Student: The target is a MoaD/ThiS family protein from Bacillaceae: MSVQITFSGSLVNQSTPEVWNVLEEEFESVILLLKKEKPSLYKKIIDSNGNFRSFVGVYLNGTQLEGHFKDIKLRQNDEVLFIGSVAGG

The starting design is an 86-residue minibinder: SLSDELAARLIYEQLRRFVEDPGIIREFVRRLVEVKDIPGSFISKYYEVISILNNLRQVAEIIDPEHFKRSADSLAVRIVEILMSN

In silico complex, binder last:
């Protein structure tokens, strides 16, 4: 079973969101896989210091992640949403 | 938990930044509040709200279409947060 990653339409330059299913059990591993498999999206989401860009929102099961993702474990059927928006919503 | 009436007022205030016609706003507020009753996760409601906002963009005169386009994703999340905030 997988973790469902959703990228908002604005991040993928589409009218509708894009879904990406992954098997990773750690959020940091998802970010590394993103860098490898979707480098253009990675650059939109992650800055040169390895942090989320300030205008990107990240949600795990509806709860916004506040910059700490190194130790976040993922479970079967977890849902992650990346959106491109102005910081402070 | 927010009542349907409170949710409607909060969503109205979100939409009035982008749409002038209060009749259009009220119609789409009604449709958005109904998403509250659809069973599903945060993501499933996000998809429903995005679909409704895409329809709004097609039928309403938008004050600043590029601003609305840039704001739509965060607006959708905020609307879902309003609907699920209880």
């Amino acid at each position: 079973m997988s973790v469902q990653i959703t990228f908002s339409g604005s991040l993928v330059n589409q009218s509708t969101p894009e879904v990406w299913n992954v098997l990773e059990e750690e959020f940091e591993s998802v970010i590394l896989l993103l860098k490898k498999e979707k480098p253009s999206l990675y650059k939109k989401i992650i800055d040169s210091n390895g942090n989320f860009r300030s205008f990107v929102g990240v949600y795990l099961n509806g709860t916004q992640l506040e910059g700490h993702f190194k130790d976040i474990k993922l479970r079967q059927n977890d849902e992650v949403l990346f959106i491109g928006s102005v910081a402070g919503g | 938990s927010l009542s349907d009436e409170l949710a409607a007022r909060l969503i109205y205030e979100q939409l009035r930044r982008f749409v002038e016609d209060p009749g259009i706003i009220r119609e789409f507020v009604r449709r958005l509040v109904e998403v509250k009753d659809i069973p599903g996760s945060f993501i499933s409601k996000y998809y429903e709200v995005i679909s409704i906002l895409n329809n709004l963009r097609q039928v309403a005169e938008i004050i600043d279409p590029e601003h609305f386009k840039r704001s739509a994703d965060s607006l959708a999340v905020r609307i879902v947060e309003i609907l699920m905030s209880n």

How does it sit?

Tutor: Binder helices 3 and 4 cover the target's strands around Y59, L81 and I83, and its loop residue P17. Hydrogen bonds reach target T6, S8, S10, E79 and the S15 backbone. Nothing here has been made or tested; all structures and binding effects are predictions. Each candidate edits the parent sequence, the best binder so far.

Student: What about Y46F, Y47F and S74F?

Tutor: Y46 rests on target P17 and L81, Y47 meets P17 and hydrogen-bonds to T6, and S74 grazes I83 and S85. The modelled interaction gets much weaker, with no reliable pose. Lost hydroxyls or added bulk could be responsible.

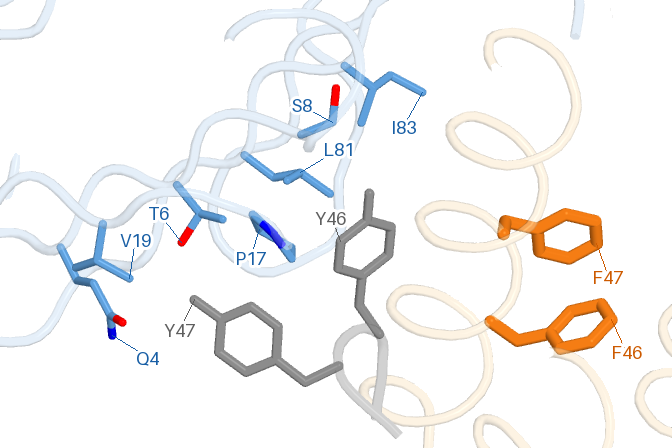
Y46F and Y47F overlaid on the parent pose near target T6, P17 and L81, with old side chains gray, new ones orange and target residues blue. These views use one predicted model apiece and draw its polar contacts as dashes; the discussion ignores those that don't recur across predictions.

Student: And Y46K with R70M?

Tutor: Y46 covers target P17 and L81; R70 brushes G84. Predicted binding weakens sharply, leaving the placement uncertain. Lysine's charge probably suits that nonpolar patch poorly.

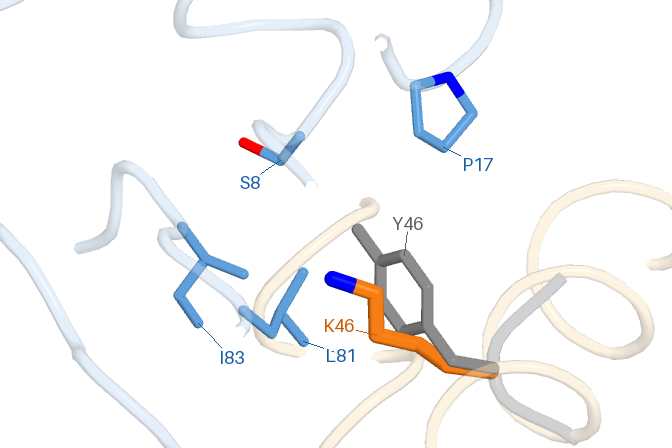
Y46K overlaid on the parent pose near target P17 and L81.

Student: F42M and R78K?

Tutor: F42 lies against target G62, while R78 has no lasting contact. The modelled interaction is far weaker, without a dependable pose. Glycine's exposed backbone may favor a flat ring.

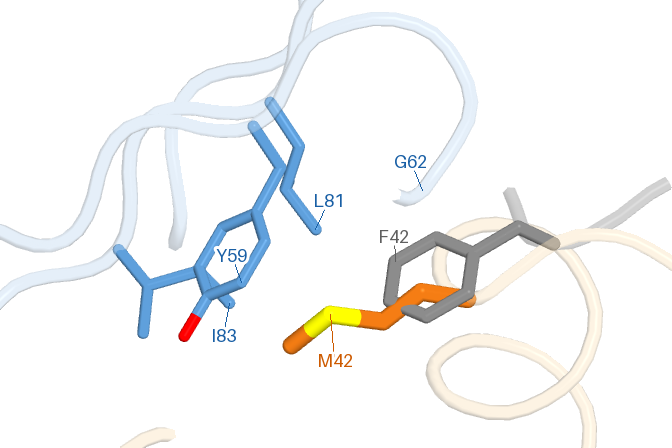
F42M near target G62 and L81.

Student: How do I43F and E81F fare?

Tutor: I43 contacts target E79 and L81; binder E81 skims Y59. A much weaker modelled interaction results, with no settled pose. Either ring might crowd the interface.

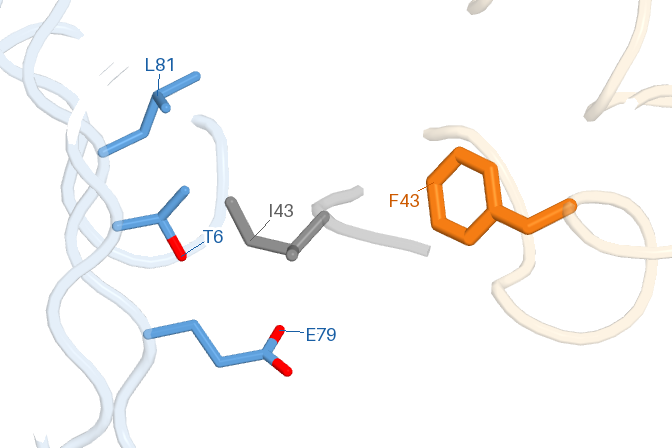
I43F overlaid on the parent pose near target E79 and L81.

Student: And I43V with E81Q, at those same positions?

Tutor: The modelled interaction is essentially unchanged, so the parent sequence stays. V43 keeps target E79 but loses L81, and Q81 grazes Y59 and G62. Position 43 apparently needn't pack against L81.

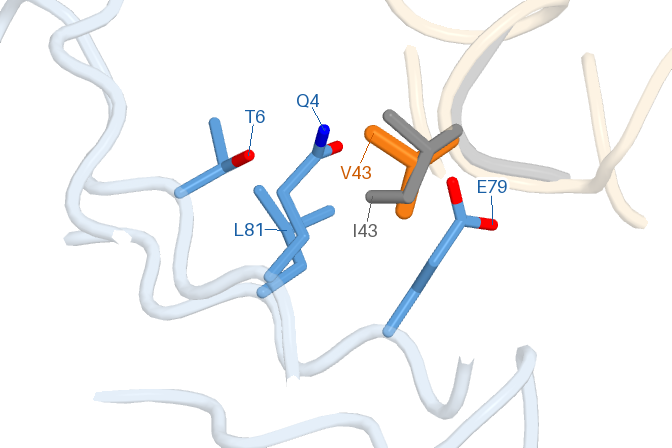
I43V near target E79 and L81.

Student: What happens with F42A and Y46L?

Tutor: These replace the rings on target G62 and on P17 and L81. Predicted binding falls steeply and no clear pose emerges, perhaps because the smaller side chains cover too little surface.

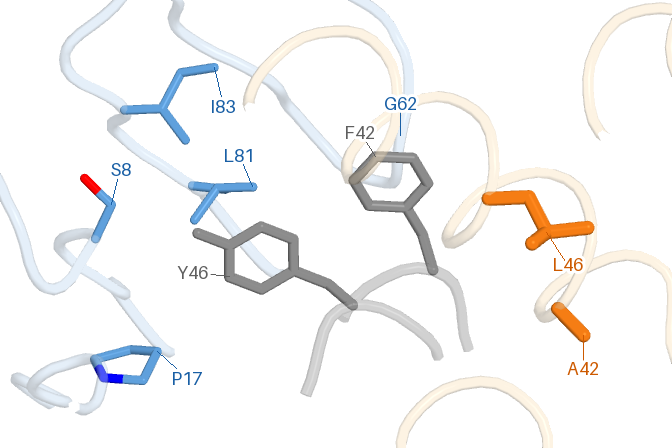
F42A and Y46L overlaid on the parent pose near target G62, P17 and L81.

Student: L32I, I43T and Y47I?

Tutor: L32 has no steady contact, I43 meets target E79 and L81, and Y47 engages T6 and P17. The modelled interaction gets stronger, and this becomes the parent sequence. T43 sits against target T6 and E79, hydrogen-bonding to the latter. I47 only grazes P17, I32 still has no steady contact, and binder Y46 gains target I83. Threonine's hydroxyl plausibly suits the acidic neighbor, though no edit is isolated.

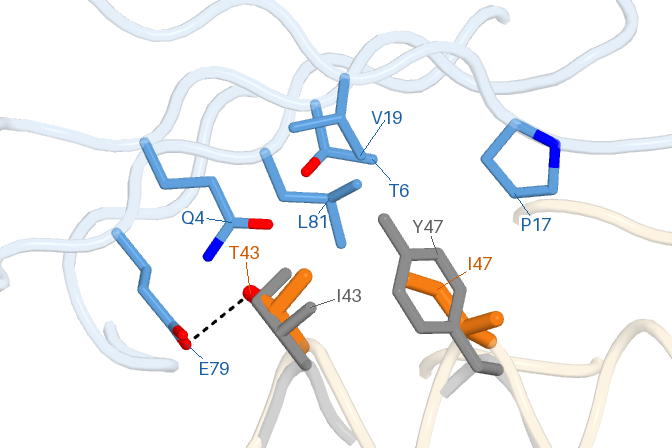
I43T and Y47I near target T6, P17 and E79.

Student: From there, T43K and Y46H?

Tutor: T43 bonds to target E79; Y46 spans P17, L81 and I83. The modelled interaction weakens greatly, with no trustworthy pose. Lysine could pair with glutamate but may be too long here, and histidine may be too polar.

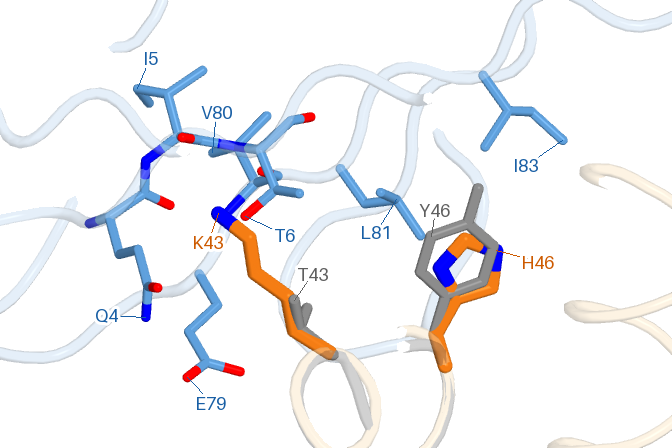
T43K and Y46H overlaid on the parent pose near target E79, L81 and I83.

Student: S41Y, T43Y and V77I?

Tutor: S41 and T43 both hydrogen-bond to target E79, and V77 rests on Y59 and I83. Predicted binding is much weaker, the placement unresolved. Tyrosines probably cannot put their hydroxyls where the short residues do.

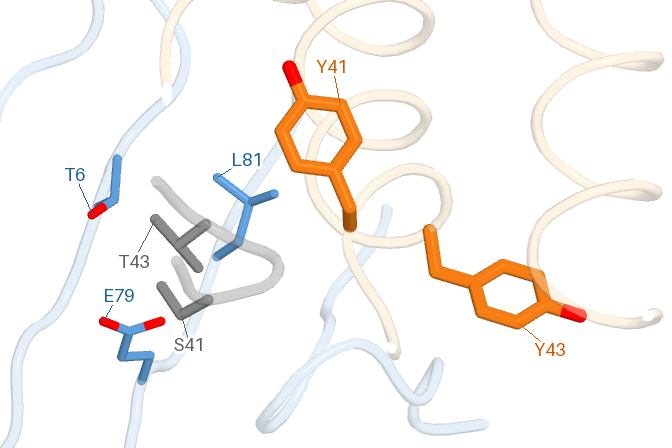
S41Y and T43Y overlaid on the parent pose near target E79.

Student: What of S41K with E81D?

Tutor: S41 bonds to target E79, and binder E81 brushes Y59. The modelled interaction loses much of its strength and its defined pose. A positive charge may be no substitute for a well-placed hydroxyl.

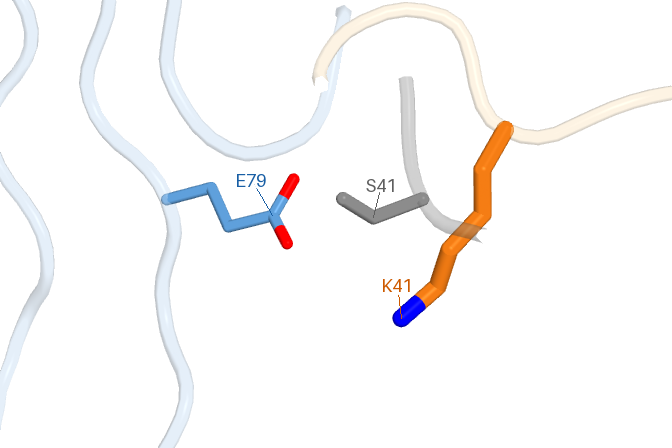
S41K beside target E79.

Student: F42A, N54Q and R70K?

Tutor: F42 covers target G62, N54 hydrogen-bonds to the S15 backbone, and in this parent R70 contacts V86. Predicted binding drops heavily, with no credible pose. Losing the ring is again a suspect, as is lengthening the amide.

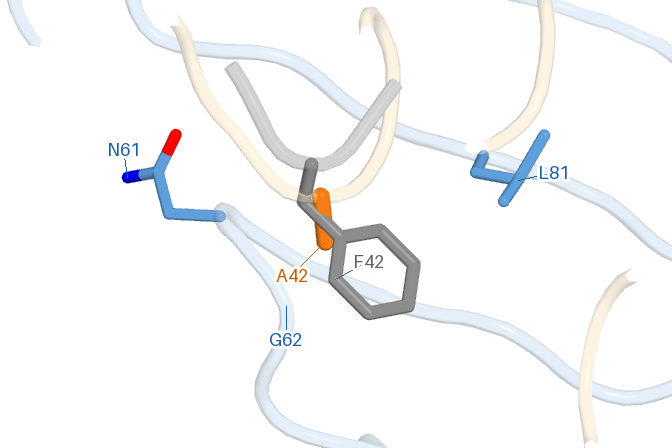
F42A near target N61, G62 and L81.

Student: T43I, I50M and V77T?

Tutor: T43 meets target T6 and E79, I50 lies on P17, and V77 on Y59 and I83. The modelled interaction becomes far weaker and the pose uncertain. The starting design accommodates I43, so the other edits may contribute, perhaps by putting a hydroxyl on nonpolar I83.

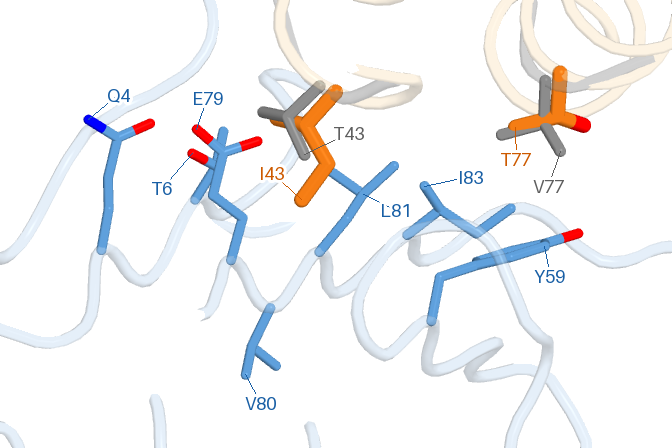
T43I and V77T near target E79, Y59 and I83.

Student: How about T43R, I50D and D73S?

Tutor: T43 bonds to target E79 and I50 touches P17; D73 hydrogen-bonds to S8 and S10 and contacts I83. Predicted binding weakens drastically, without a reliable pose. Removing the carboxylate could cost those serine bonds, while both new charges may be awkward to bury.

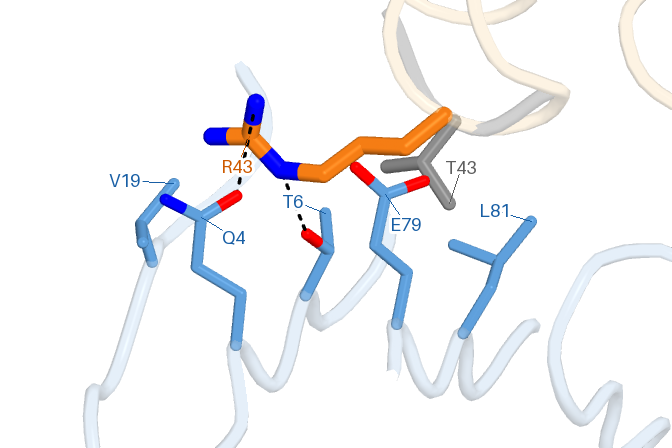
T43R near target T6 and E79.

Student: F42Y with Y46K?

Tutor: F42 sits on target G62, and Y46 on P17, L81 and I83. The modelled interaction is much weaker, with no clear placement. Both candidates carrying K46 fare this way, so little can be said about Y42.

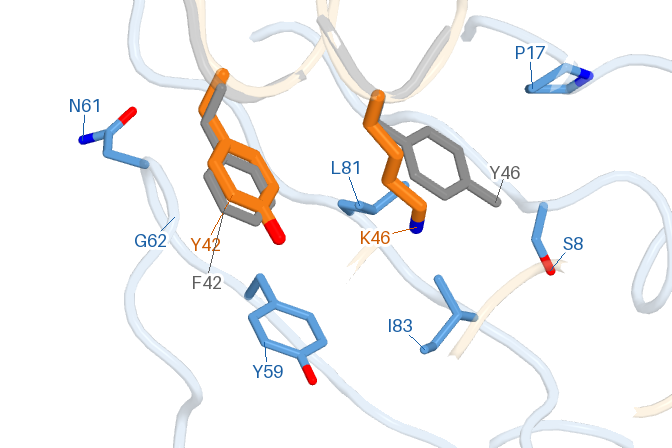
F42Y and Y46K overlaid on the parent pose near target G62, P17 and L81.

Student: I47F, D73Y and V77S?

Tutor: I47 skims target P17, D73 bonds to S8 and S10, and V77 covers Y59 and I83. Predicted binding suffers a large loss, and no firm pose remains. Tyrosine may be too bulky for the serine site, and S77 too small and polar for its patch.

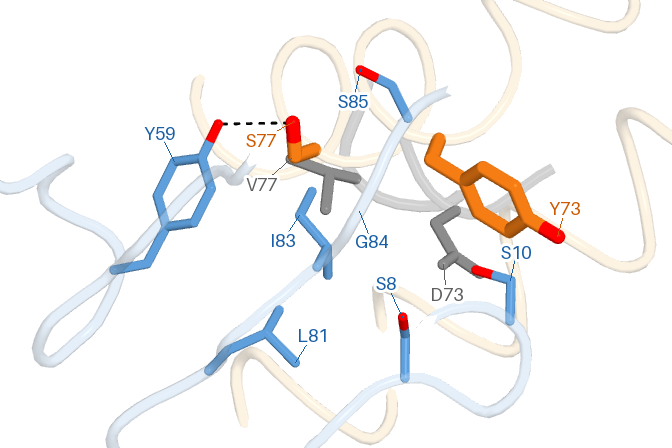
D73Y and V77S near target S8, S10, Y59 and I83.

Student: And S41A, R70L and V77A?

Tutor: S41 bonds to target E79, R70 touches V86, and V77 meets Y59 and I83. The modelled interaction gets far weaker, its pose undetermined. The alanines presumably give up a hydrogen bond and nonpolar packing.

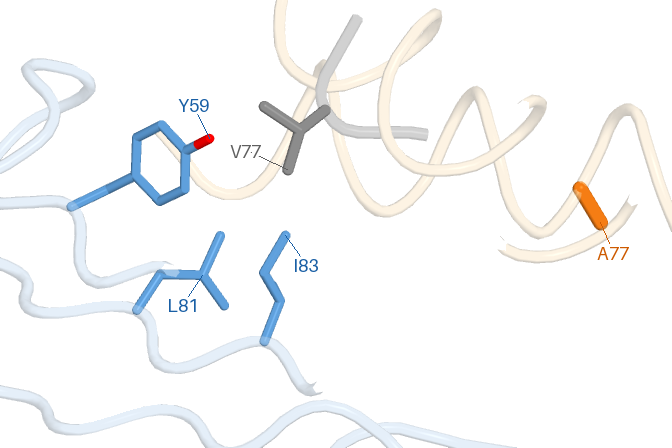
V77A overlaid on the parent pose near target Y59 and I83.

Student: Y46M and V77W?

Tutor: Both old residues contact target I83, with Y46 also on P17 and L81, and V77 on Y59. Much weaker predicted binding follows, with no dependable pose. Methionine lacks a flat face, and tryptophan may not fit.

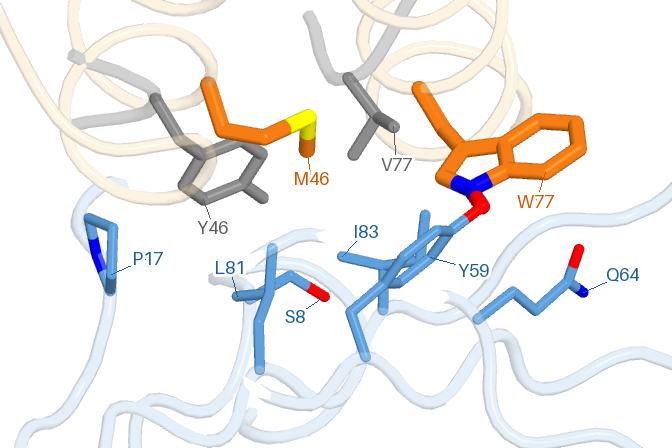
Y46M and V77W near target P17, Y59 and I83.

Student: What about S41T and Y46F?

Tutor: S41 hydrogen-bonds to target E79; Y46 covers P17, L81 and I83. The modelled interaction gets stronger, and both edits are kept. T41 retains the bond and also packs against E79, while F46 holds the same contacts as tyrosine. The added methyl or the less polar ring could help. This suggests that the earlier loss with Y46F depends on the accompanying edits or the different parent.

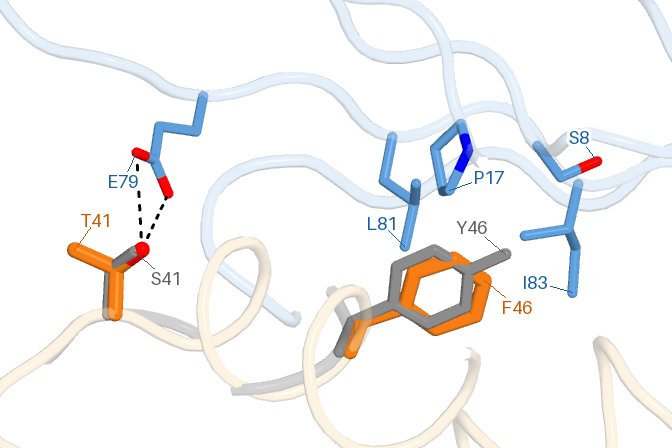
S41T and Y46F near target E79, P17, L81 and I83.

Student: Which design comes out best?

Tutor: That one, carrying L32I, S41T, I43T, Y46F and Y47I. Its modelled interaction is far stronger than the starting design's, and its interface is confidently predicted: SLSDELAARLIYEQLRRFVEDPGIIREFVRRIVEVKDIPGTFTSKFIEVISILNNLRQVAEIIDPEHFKRSADSLAVRIVEILMSN

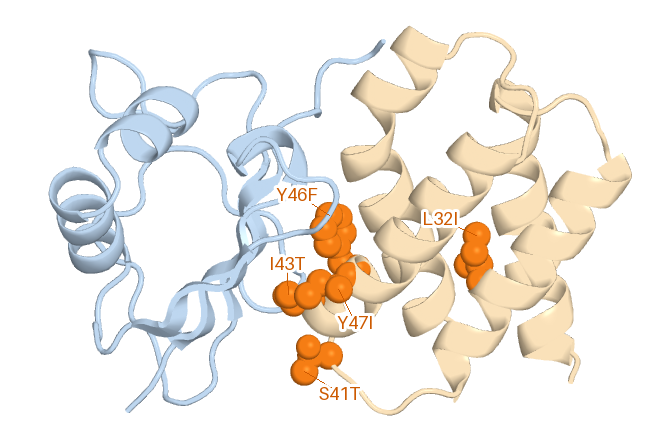
The final complex, with the target pale blue, the binder pale orange and side chains that differ from the start as orange spheres.

Student: So what does this target want from a binder?

Tutor: The predictions favor a nonpolar center: binder F42 on target G62 and L81, F46 across P17, L81 and I83, I47 on P17, and compact V77 on Y59 and I83. Around it they favor short polar side chains: T41 and T43 bonding to target E79, N54 to the S15 backbone, and D73 to S8, S10 and the G84 backbone.

They disfavor long or bulky residues at binder 41 and 43, losing the rings at 42 and 46, charge against the nonpolar patch, and replacing D73 or V77. Since every candidate combines edits, these preferences remain inferences.